# Nanobody design review: YciF

The target is the protein YciF from Escherichia coli.

Target sequence: MNMKTIEDVFIHLLSDTYSAEKQLTRALAKLARATSNEKLSQAFHAHLEETHGQIERIDQVVESESNLKIKRMKCVAMEGLIEEANEVIESTEKNEVRDAALIAAAQKVEHYEIASYGTLATLAEQLGYRKAAKLLKETLEEEKATDIKLTDLAINNVNKKAENKA

Starting nanobody, numbered sequentially along the chain: QVQLQESGGGLVQPGGSLRLSCAASGFTFSYGAMSWVRQAPGEGREWVSDIYLSSGSTFYADSVKGRFTIARDNVKNTLYLLMDSLKSDDTAVYYCARGKYAAGGWDPDELDHWGQGTQVTVSS

This is the structural model for those sequences.
């Protein structure tokens, strides 16, 4: 794709992010089952449900402007992040050490999405797509909230237990 | 738009069983989270159980684990709480609630749609 305008960048990033979200829905249940900490498992299941809603919200973004369309593509970054999370599972036992490593992998995913949705929201505002900008900001806030929950789990529950095991 | 209506409460002896139902309308059970929360007289709300609708995974408070089962029927759009081995401490009003996707059932304040509640009384 030859990106010459801000709108071209917006459509490309929106399409890339759509792929990322779909990849994440296929990965989150496995991550949830692989954890040993019940609160962490519950957080992954909750985020899976949230990700389904975020995909639906991208569909709403597309519907909000007649000139928007989603191009079919594969987000290479998310594929790599998920592969790294799978490598954690393959190289650890189901214990507190795995849980600590999975939180780290999951936070990388969240920060990728925070960067993506932050840029999308800003571009939507610049393009005058007010409804799209509002919808994208809602998802941005959800990703920030998930990042905070993962940090709280790491500090208060999971990493302290993994440290003691070492 | 979202409406939740509990039923199935009543008086039961210790050791008995009840099945609570929550009829839901205004959304389908494709994704999201549903919860049971209870409130005993003069006490705060206590989380009981969650179900995550996309994954089907369930979670329980320690006080009810092994005795209560959360379930759903997608055809009837109904959530259930199957309660076995009831104790006097289970006496409460039971609420069905719907949370935002990221809401943890550990914090009832993150639930944004509530039913009216159904009374469960466990006494001899």
């Amino acid at each position: 794709m030859n990106m010459k305008t801000i709108e071209d960048v917006f459509i490309h990033l929106l399409s890339d992010t759509y792929s990322a979200e779909k990849q994440l829905t296929r990965a989150l249940a496995k991550l949830a089952r692989a954890t040993s900490n019940e609160k962490l498992s519950q957080a992954f299941h909750a985020h899976l449900e949230e990700t389904h809603g975020q995909i639906e919200r991208i569909d709403q973004v597309v519907e909000s402007e007649s000139n928007l369309k989603i191009k079919r593509m594969k987000c290479v970054a998310m594929e790599g992040l998920i592969e790294e999370a799978n490598e954690v599972i393959e190289s650890t036992e189901k214990n507190e050490v795995r849980d600590a490593a999975l939180i780290a992998a999951a936070q990388k995913v969240e920060h990728y999405e925070i960067a993506s949705y932050g840029t999308l929201a800003t571009l939507a505002e610049q393009l005058g797509y007010r409804k799209a900008a509002k919808l994208l900001k809602e998802t941005l806030e959800e990703e920030k909230a998930t990042d905070i929950k993962l940090t709280d789990l790491a500090i208060n529950n999971v990493n302290k237990k993994a440290e003691n095991k070492a | 738009q979202v409406q939740l209506q509990e039923s199935g409460g009543g008086l039961v002896q210790p050791g008995g069983s009840l099945r609570l139902s929550c009829a839901a309308s205004g959304f389908t059970f494709s994704y999201g989270a549903m919860s049971w929360v209870r409130q005993a007289p003069g006490e705060g709300r206590e989380w009981v159980s969650d179900i995550y609708l996309s994954s089907g995974s369930t979670f329980y408070a320690d006080s009810v684990k092994g005795r209560f089962t959360i379930a759903r029927d997608n055809v009837k759009n109904t959530l259930y709480l199957l309660m076995d081995s009831l104790k006097s401490d289970d006496t409460a009003v039971y609420y069905c609630a719907r949370g935002k996707y990221a809401a943890g059932g550990w914090d009832p304040d993150e639930l944004d749609h509530w039913g009216q509640g159904t009374q469960v009384t466990v006494s001899s």

All structures and binding changes described here are computed predictions, not experimental observations.

## CDR3 and CDR2 around target Gln42

When you put Gly105Asn into the binder, predicted affinity for the target holds. Gly105, in CDR3, only grazes target Gln42, whereas asparagine hydrogen-bonds to it. Elsewhere, binder Ser54 trades a hydrogen bond to target His52 for one to Glu49, and binder Glu110 loses its salt bridge to target Lys149. Gains and losses may cancel, and the starting design remains the running best.

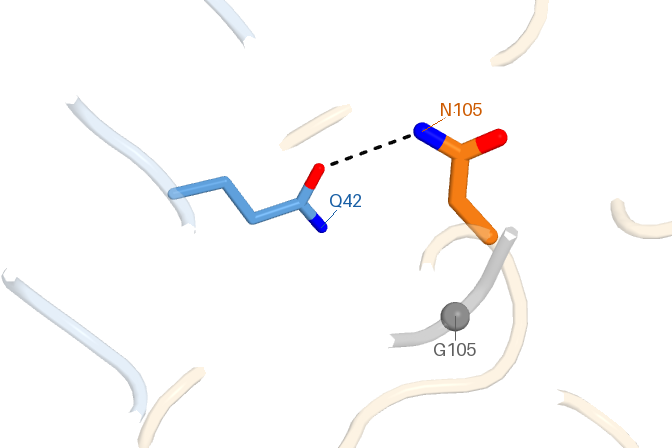
Gly105Asn beside target Gln42, with the old side chain gray, the new one orange and target residues blue. Here and below, any dashes link polar atoms that lie close in one sampled model; only those that persist from model to model count as bonds in the text.

The model suggests that Ser55Glu, Gly105Ala and Leu111Ala together leave affinity far lower than before. Binder Ser55, in CDR2, hydrogen-bonds to target His45 and has a backbone hydrogen bond with Glu49, while the other two positions contribute little contact. The mutant cannot be placed reliably on the target. A new carboxylate near target Glu49 could be repelled, but the three effects cannot be separated.

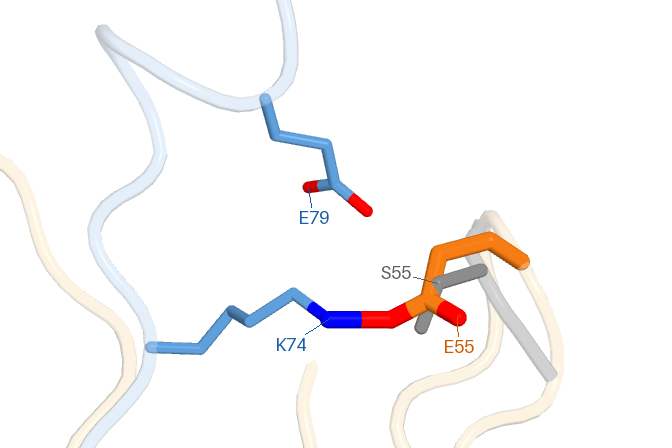
Ser55Glu with target Lys74 and Glu79, the old binder overlaid on the new pose.

With Gly105Thr, the modelled interface is likely about as good as that of the running best. Threonine rests against target Lys39 and Gln42, and a few contacts appear elsewhere in CDR2 and CDR3. As with asparagine, extra contact here brings no clear benefit, so the glycine stays.

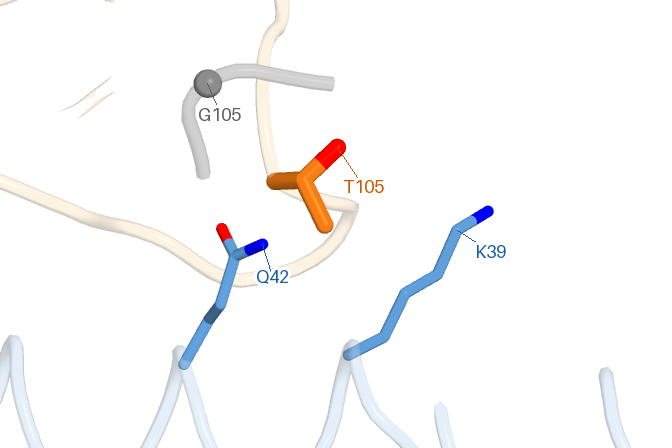
Gly105Thr with target Lys39 and Gln42, the old binder overlaid on the new pose.

## CDR3 between target Glu142 and Lys39

In this binder, Tyr101Arg is predicted to boost binding. The CDR3 tyrosine lies against target Glu49 and Glu50, while arginine lies against Glu142. No salt bridge is modelled for it, but a positive side chain plausibly suits such acidic surroundings. This mutant becomes the running best.

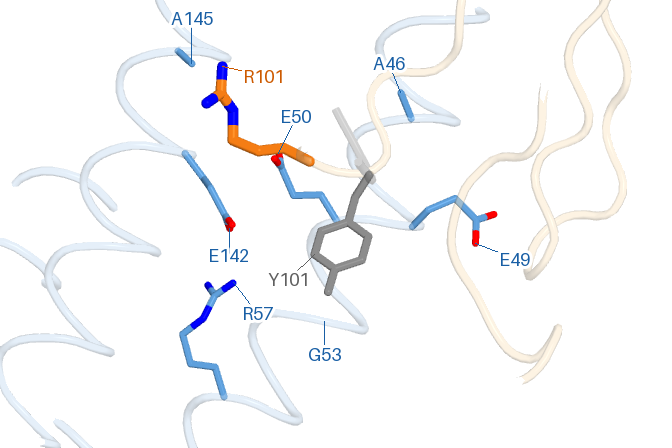
Tyr101Arg among target residues including Glu49, Glu50 and Glu142.

The thing to know about Trp106Leu is that it leaves the predicted strength of the interaction about the same. The CDR3 tryptophan covers target Gln42, Ala43 and Lys149. Leucine keeps those contacts, reaches target Lys39 and adds a backbone hydrogen bond with Gln42, although binder Asp50 loses its bond to that glutamine. A large aromatic ring appears unnecessary here, but the substitution is not kept.

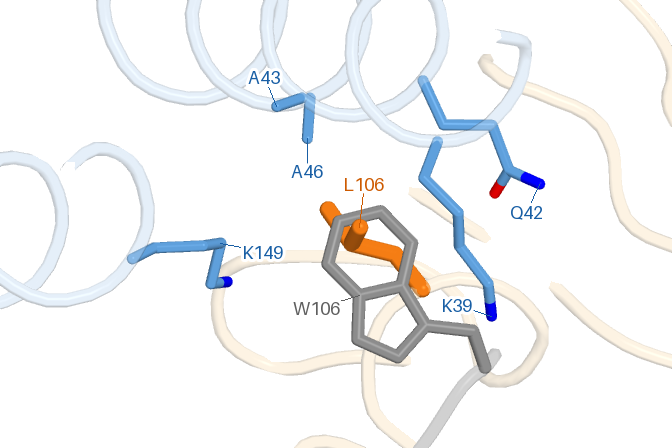
Trp106Leu with target Lys39, Gln42, Ala43 and Lys149.

## Aromatic binder residues facing target Glu38 to Glu49

When you put Phe59Ser, Ala103Asp and Trp106Met into the binder, computed affinity falls sharply. In the running best, Phe59 spans target Glu38, Ser41, Gln42 and His45. The mutant sits differently: Ser59 hydrogen-bonds to target Lys137, Met106 touches target Lys134, and Asp103 lies near the like charge of target Glu138. Removing two aromatic side chains may undermine the original pose, though the added acid could also contribute. None is carried forward.

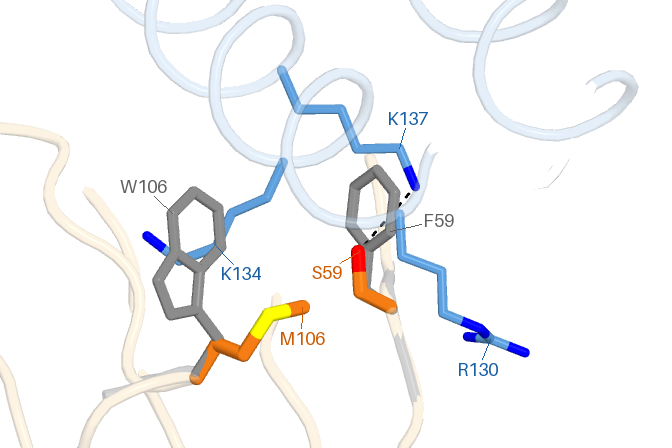
Trp106Met and Phe59Ser with target Arg130, Lys134 and Lys137, the old binder overlaid on the new pose.

The model suggests that Tyr52Met leaves affinity much lower than before. Binder Tyr52, in CDR2, hydrogen-bonds to target Gln42 and nestles against Gln42, His45, Ala46 and Glu49. With methionine, no dependable binding pose emerges. A flexible chain with no hydroxyl probably cannot replace a rigid ring that offers both a broad surface and a polar tip.

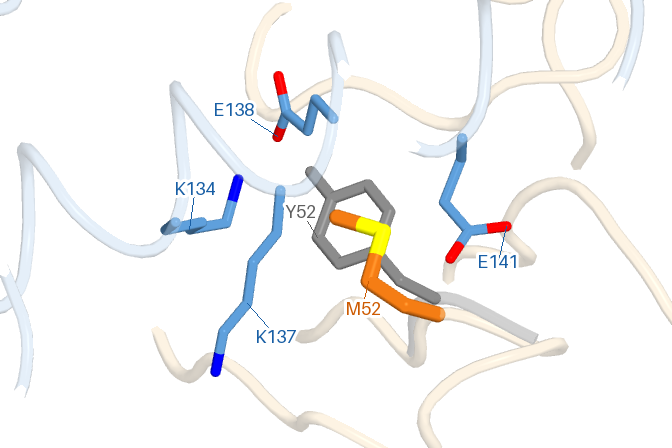
Tyr52Met with target Lys134, Lys137, Glu138 and Glu141, the old binder overlaid on the new pose.

The modelled interface for Trp106Arg is likely better than that of the running best. Arginine gives up tryptophan's contacts with target Ala43 and Lys149, but forms a salt bridge with Glu38, hydrogen-bonds to Gln42 and lies along Lys39 and Gln42. Since leucine also reaches those last two residues without benefit, the charge pair is the likeliest source of the gain. The running best now carries Arg101 and Arg106.

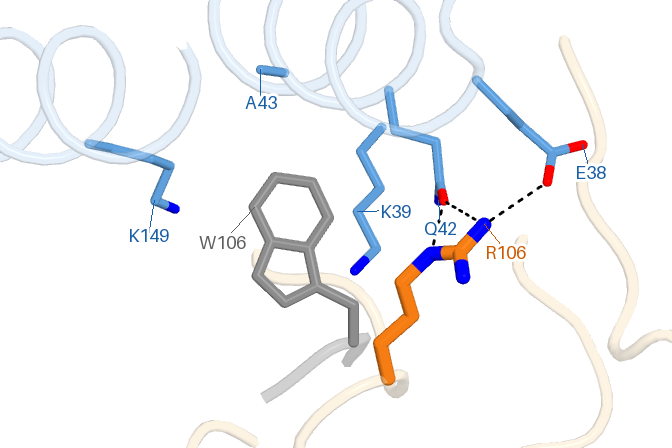
Trp106Arg with target Glu38, Lys39, Gln42, Ala43 and Lys149.

## The binder loops around target Glu49 and Glu50

In this binder, Leu53Arg is expected to reduce binding greatly. Both side chains at this CDR2 position make only glancing contact with target Glu49, so local contacts do not explain the loss. Binder Tyr31, in CDR1, gains contact with target Glu49 but loses Gly53 and Glu56, including its hydrogen bond to the latter. The damage may therefore be indirect, and the leucine stays.

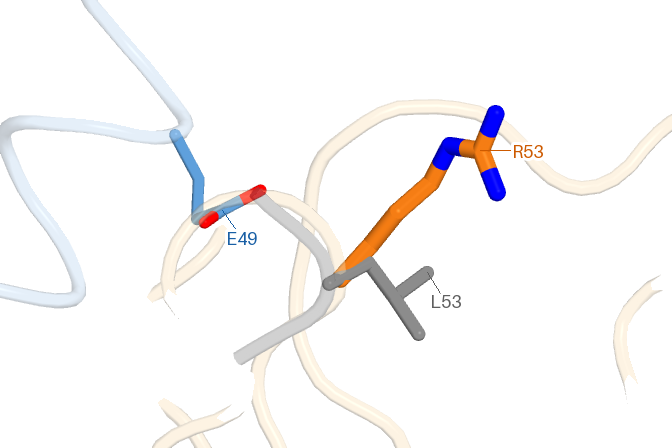
Leu53Arg beside target Glu49.

The thing to know about Gly32His is that it severely weakens the predicted interaction. Binder Gly32, in CDR1, has a backbone hydrogen bond with target Glu49, and the histidine mutant finds no convincing pose. Glycine may allow a close approach or a backbone shape that a bulky ring prevents, and it is retained.

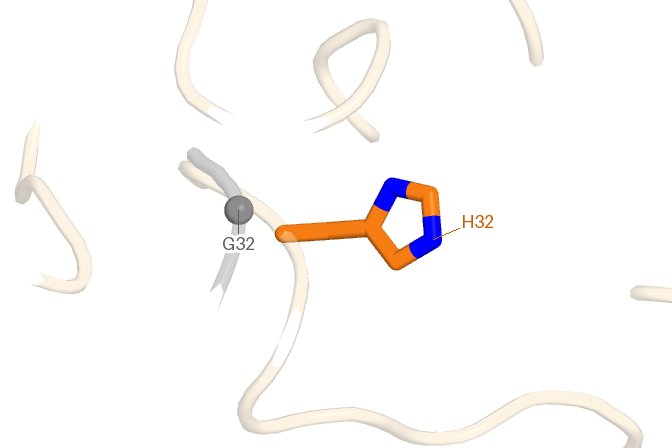
Gly32His, the old binder overlaid on the new pose, with no target residue near enough to draw.

When you put the reversion Arg101Tyr into the binder, predicted affinity falls. Arginine at this stage touches target Glu50 and Glu142, while tyrosine touches Glu142 and Ala145. Among other shifts, binder Lys65 loses its salt bridge to target Glu38, and binder Glu110 gains one to target Lys149. Merely reaching target Glu142 seems insufficient, which supports a preference for a more polar or positive partner. Arg101 stays.

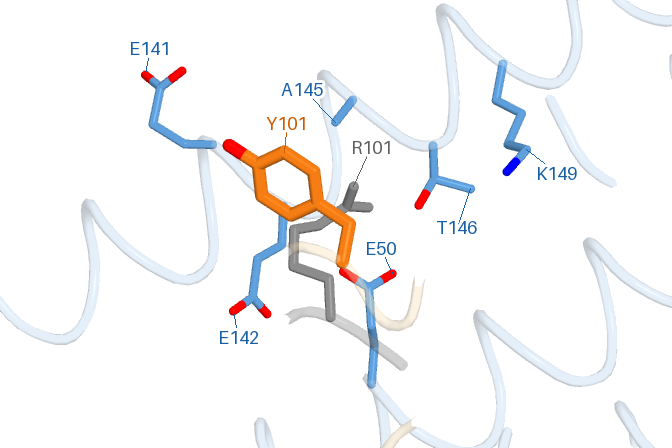
Arg101Tyr among target residues including Glu50, Glu142 and Ala145.

The model suggests that Ser55Thr leaves affinity about where it was. Serine's hydrogen bonds with target His45 and Glu49 give way to contact with Leu48, a reasonable partner for threonine's extra methyl group. Binder Leu53 and Ser54 gain hydrogen bonds with target Glu49, while binder Ser54 and Ser57 lose theirs to target His52 and His45, respectively. The exchange looks even, and the running best is unchanged.

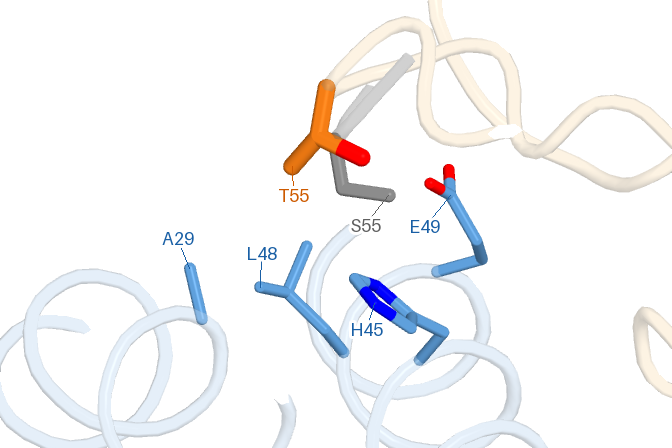
Ser55Thr with target Ala29, His45, Leu48 and Glu49.

With Leu53Glu, Ser55Arg and Ala102Leu, the computed interface is likely far worse than that of the running best. All three original residues lie near target Glu49, and binder Ala102 also touches target Ala46. The mutant has no trustworthy pose. Crowding at the two small positions and repulsion of the new glutamate are both plausible, but neither is isolated, and the set is dropped.

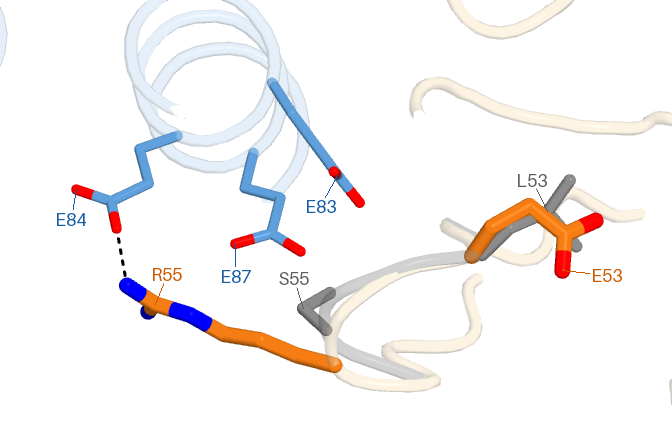
Ser55Arg and Leu53Glu with target Glu83, Glu84 and Glu87, the old binder overlaid on the new pose.

## CDR2 and CDR3 at target Glu38, His45 and Glu142

In this binder, Arg106Gln is predicted to reduce binding. Glutamine still hydrogen-bonds to target Gln42, but lacks arginine's salt bridge to Glu38 and its packing along Lys39 and Gln42. Binder Asp50 and Tyr52 also lose their hydrogen bonds to target Gln42. Polarity alone apparently cannot replace the charge and reach of arginine, which stays.

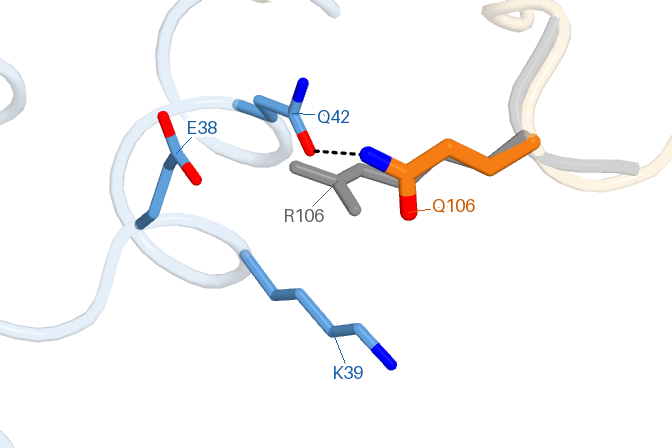
Arg106Gln with target Glu38, Lys39 and Gln42.

The thing to know about combining Ser55Gly, Arg101Tyr and Arg106Leu is that it greatly weakens the modelled interaction. The mutant removes the serine hydroxyl beside target His45 and both arginines facing target glutamates, and its placement is uncertain. The result agrees with the earlier losses on replacing either arginine, though glycine's share is unknown. The running best stands.

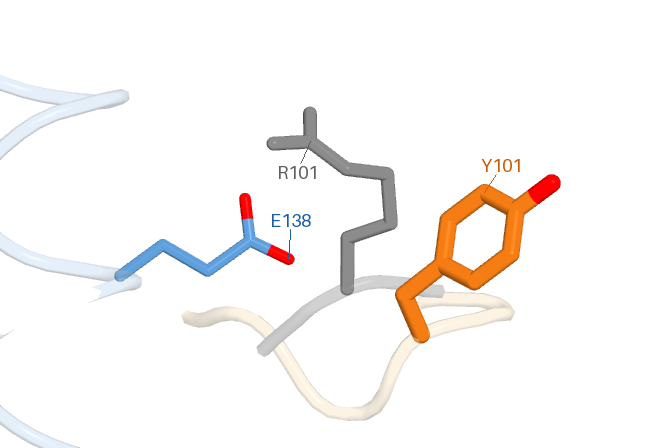
Arg101Tyr with target Glu138, the old binder overlaid on the new pose.

When you put Ser55Thr, Ser57Ala and Arg101His into the binder, predicted affinity rises. Thr55 keeps serine's hydrogen bond to target His45 and packs against His45 and Leu48. Ala57 gives up a hydrogen bond to target His45 but still touches it. His101 loses arginine's contact with target Glu50, stays against Glu142 and adds a hydrogen bond to it. Binder Leu53 and Ser54 again gain hydrogen bonds with target Glu49.

Ser55Thr is neutral alone, so the gain presumably involves one or both of its companions, perhaps in combination with it. All three pass into the running best.

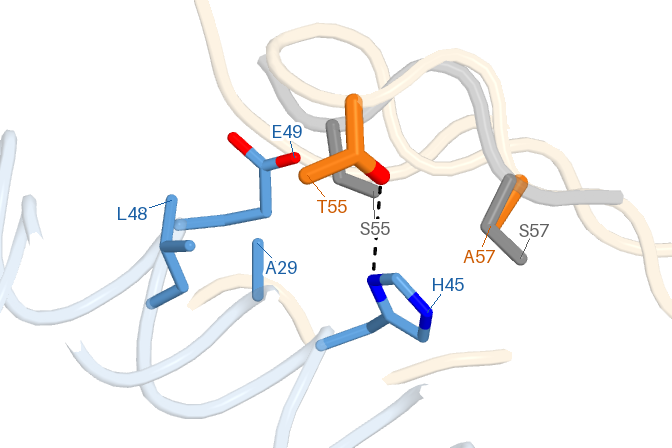
Ser55Thr and Ser57Ala with target Ala29, His45, Leu48 and Glu49.

The modelled interface for Arg106Gln, made in this new background, is likely worse than that of the running best. Glutamine again retains only the hydrogen bond to target Gln42. Arginine is favored even though it sits near the positive charge of target Lys39, suggesting that its packing and its salt bridge to target Glu38 outweigh that repulsion.

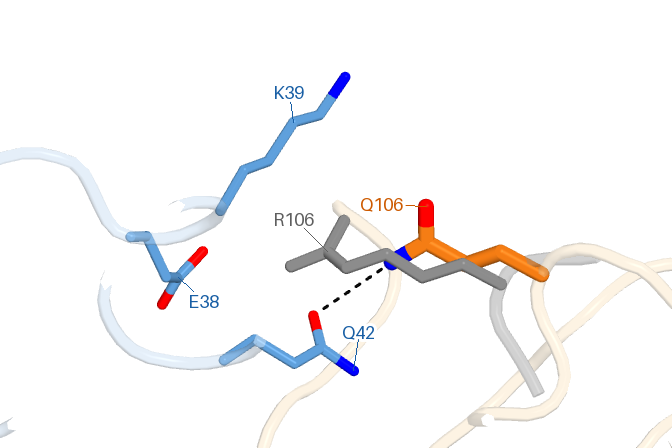
Arg106Gln beside target Glu38, Lys39 and Gln42.

In this binder, Tyr52Ile is predicted to reduce binding steeply. Isoleucine still touches target His45 and Glu49, but loses Gln42, hydrogen bond included, and Ala46. Binder Tyr31 also stops packing against target Glu49, Gly53 and Glu56, and a new salt bridge from binder Lys100 to target Glu56 does not make up the difference. As with methionine, hydrophobic bulk seems a poor substitute for tyrosine.

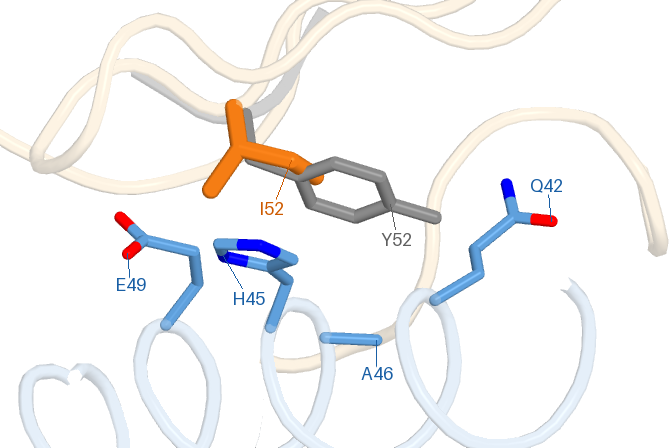
Tyr52Ile with target Gln42, His45, Ala46 and Glu49.

## The interface as a whole

The best design overall carries Ser55Thr, Ser57Ala, Tyr101His and Trp106Arg relative to the start. It is predicted to bind far better than the starting nanobody, and its interface is modelled with confidence.

Final sequence: QVQLQESGGGLVQPGGSLRLSCAASGFTFSYGAMSWVRQAPGEGREWVSDIYLSTGATFYADSVKGRFTIARDNVKNTLYLLMDSLKSDDTAVYYCARGKHAAGGRDPDELDHWGQGTQVTVSS

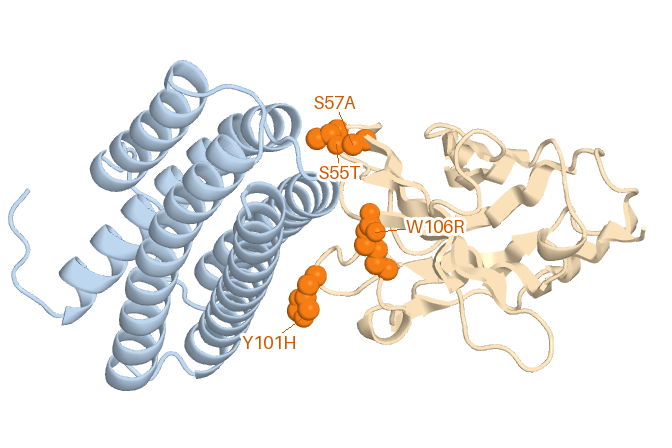
The final complex, with the target pale blue, the binder pale orange and side chains that differ from the start as orange spheres.

The predictions favor a binder that follows the helical face of YciF from Glu38 to Glu56, with hydrogen bonds concentrated on Gln42 and Glu49. Three aromatic binder residues cover this face: Tyr31 toward target Glu56, Tyr52 in the middle and Phe59 toward target Glu38. The evidence is strongest for Tyr52, the only one substituted alone.

Around target His45 and Glu49, the predictions favor compact binder residues: glycine at 32, serine or threonine at 55, and alanine at 57 as part of the combination with Thr55 and His101. At binder position 106 they favor arginine, long and positive enough to pair with target Glu38. At 101, facing target Glu142, they favor arginine over tyrosine, and histidine within that same combination. Binder Lys65 and Glu110 add salt bridges to target Glu38 and Lys149, respectively, though neither is tested by substitution.

In the binder, the predictions argue against aliphatic replacements for Tyr52, a bulky ring at 32, glutamine at 106 and arginine at 53, despite the acid nearby. Large charged residues at 55 are also suspect, although they appear only alongside other substitutions. Extra contact alone, as at position 105, brings no predicted gain. The favored designs match charges and hydrogen bonds to particular target partners while preserving the aromatic packing along the helix.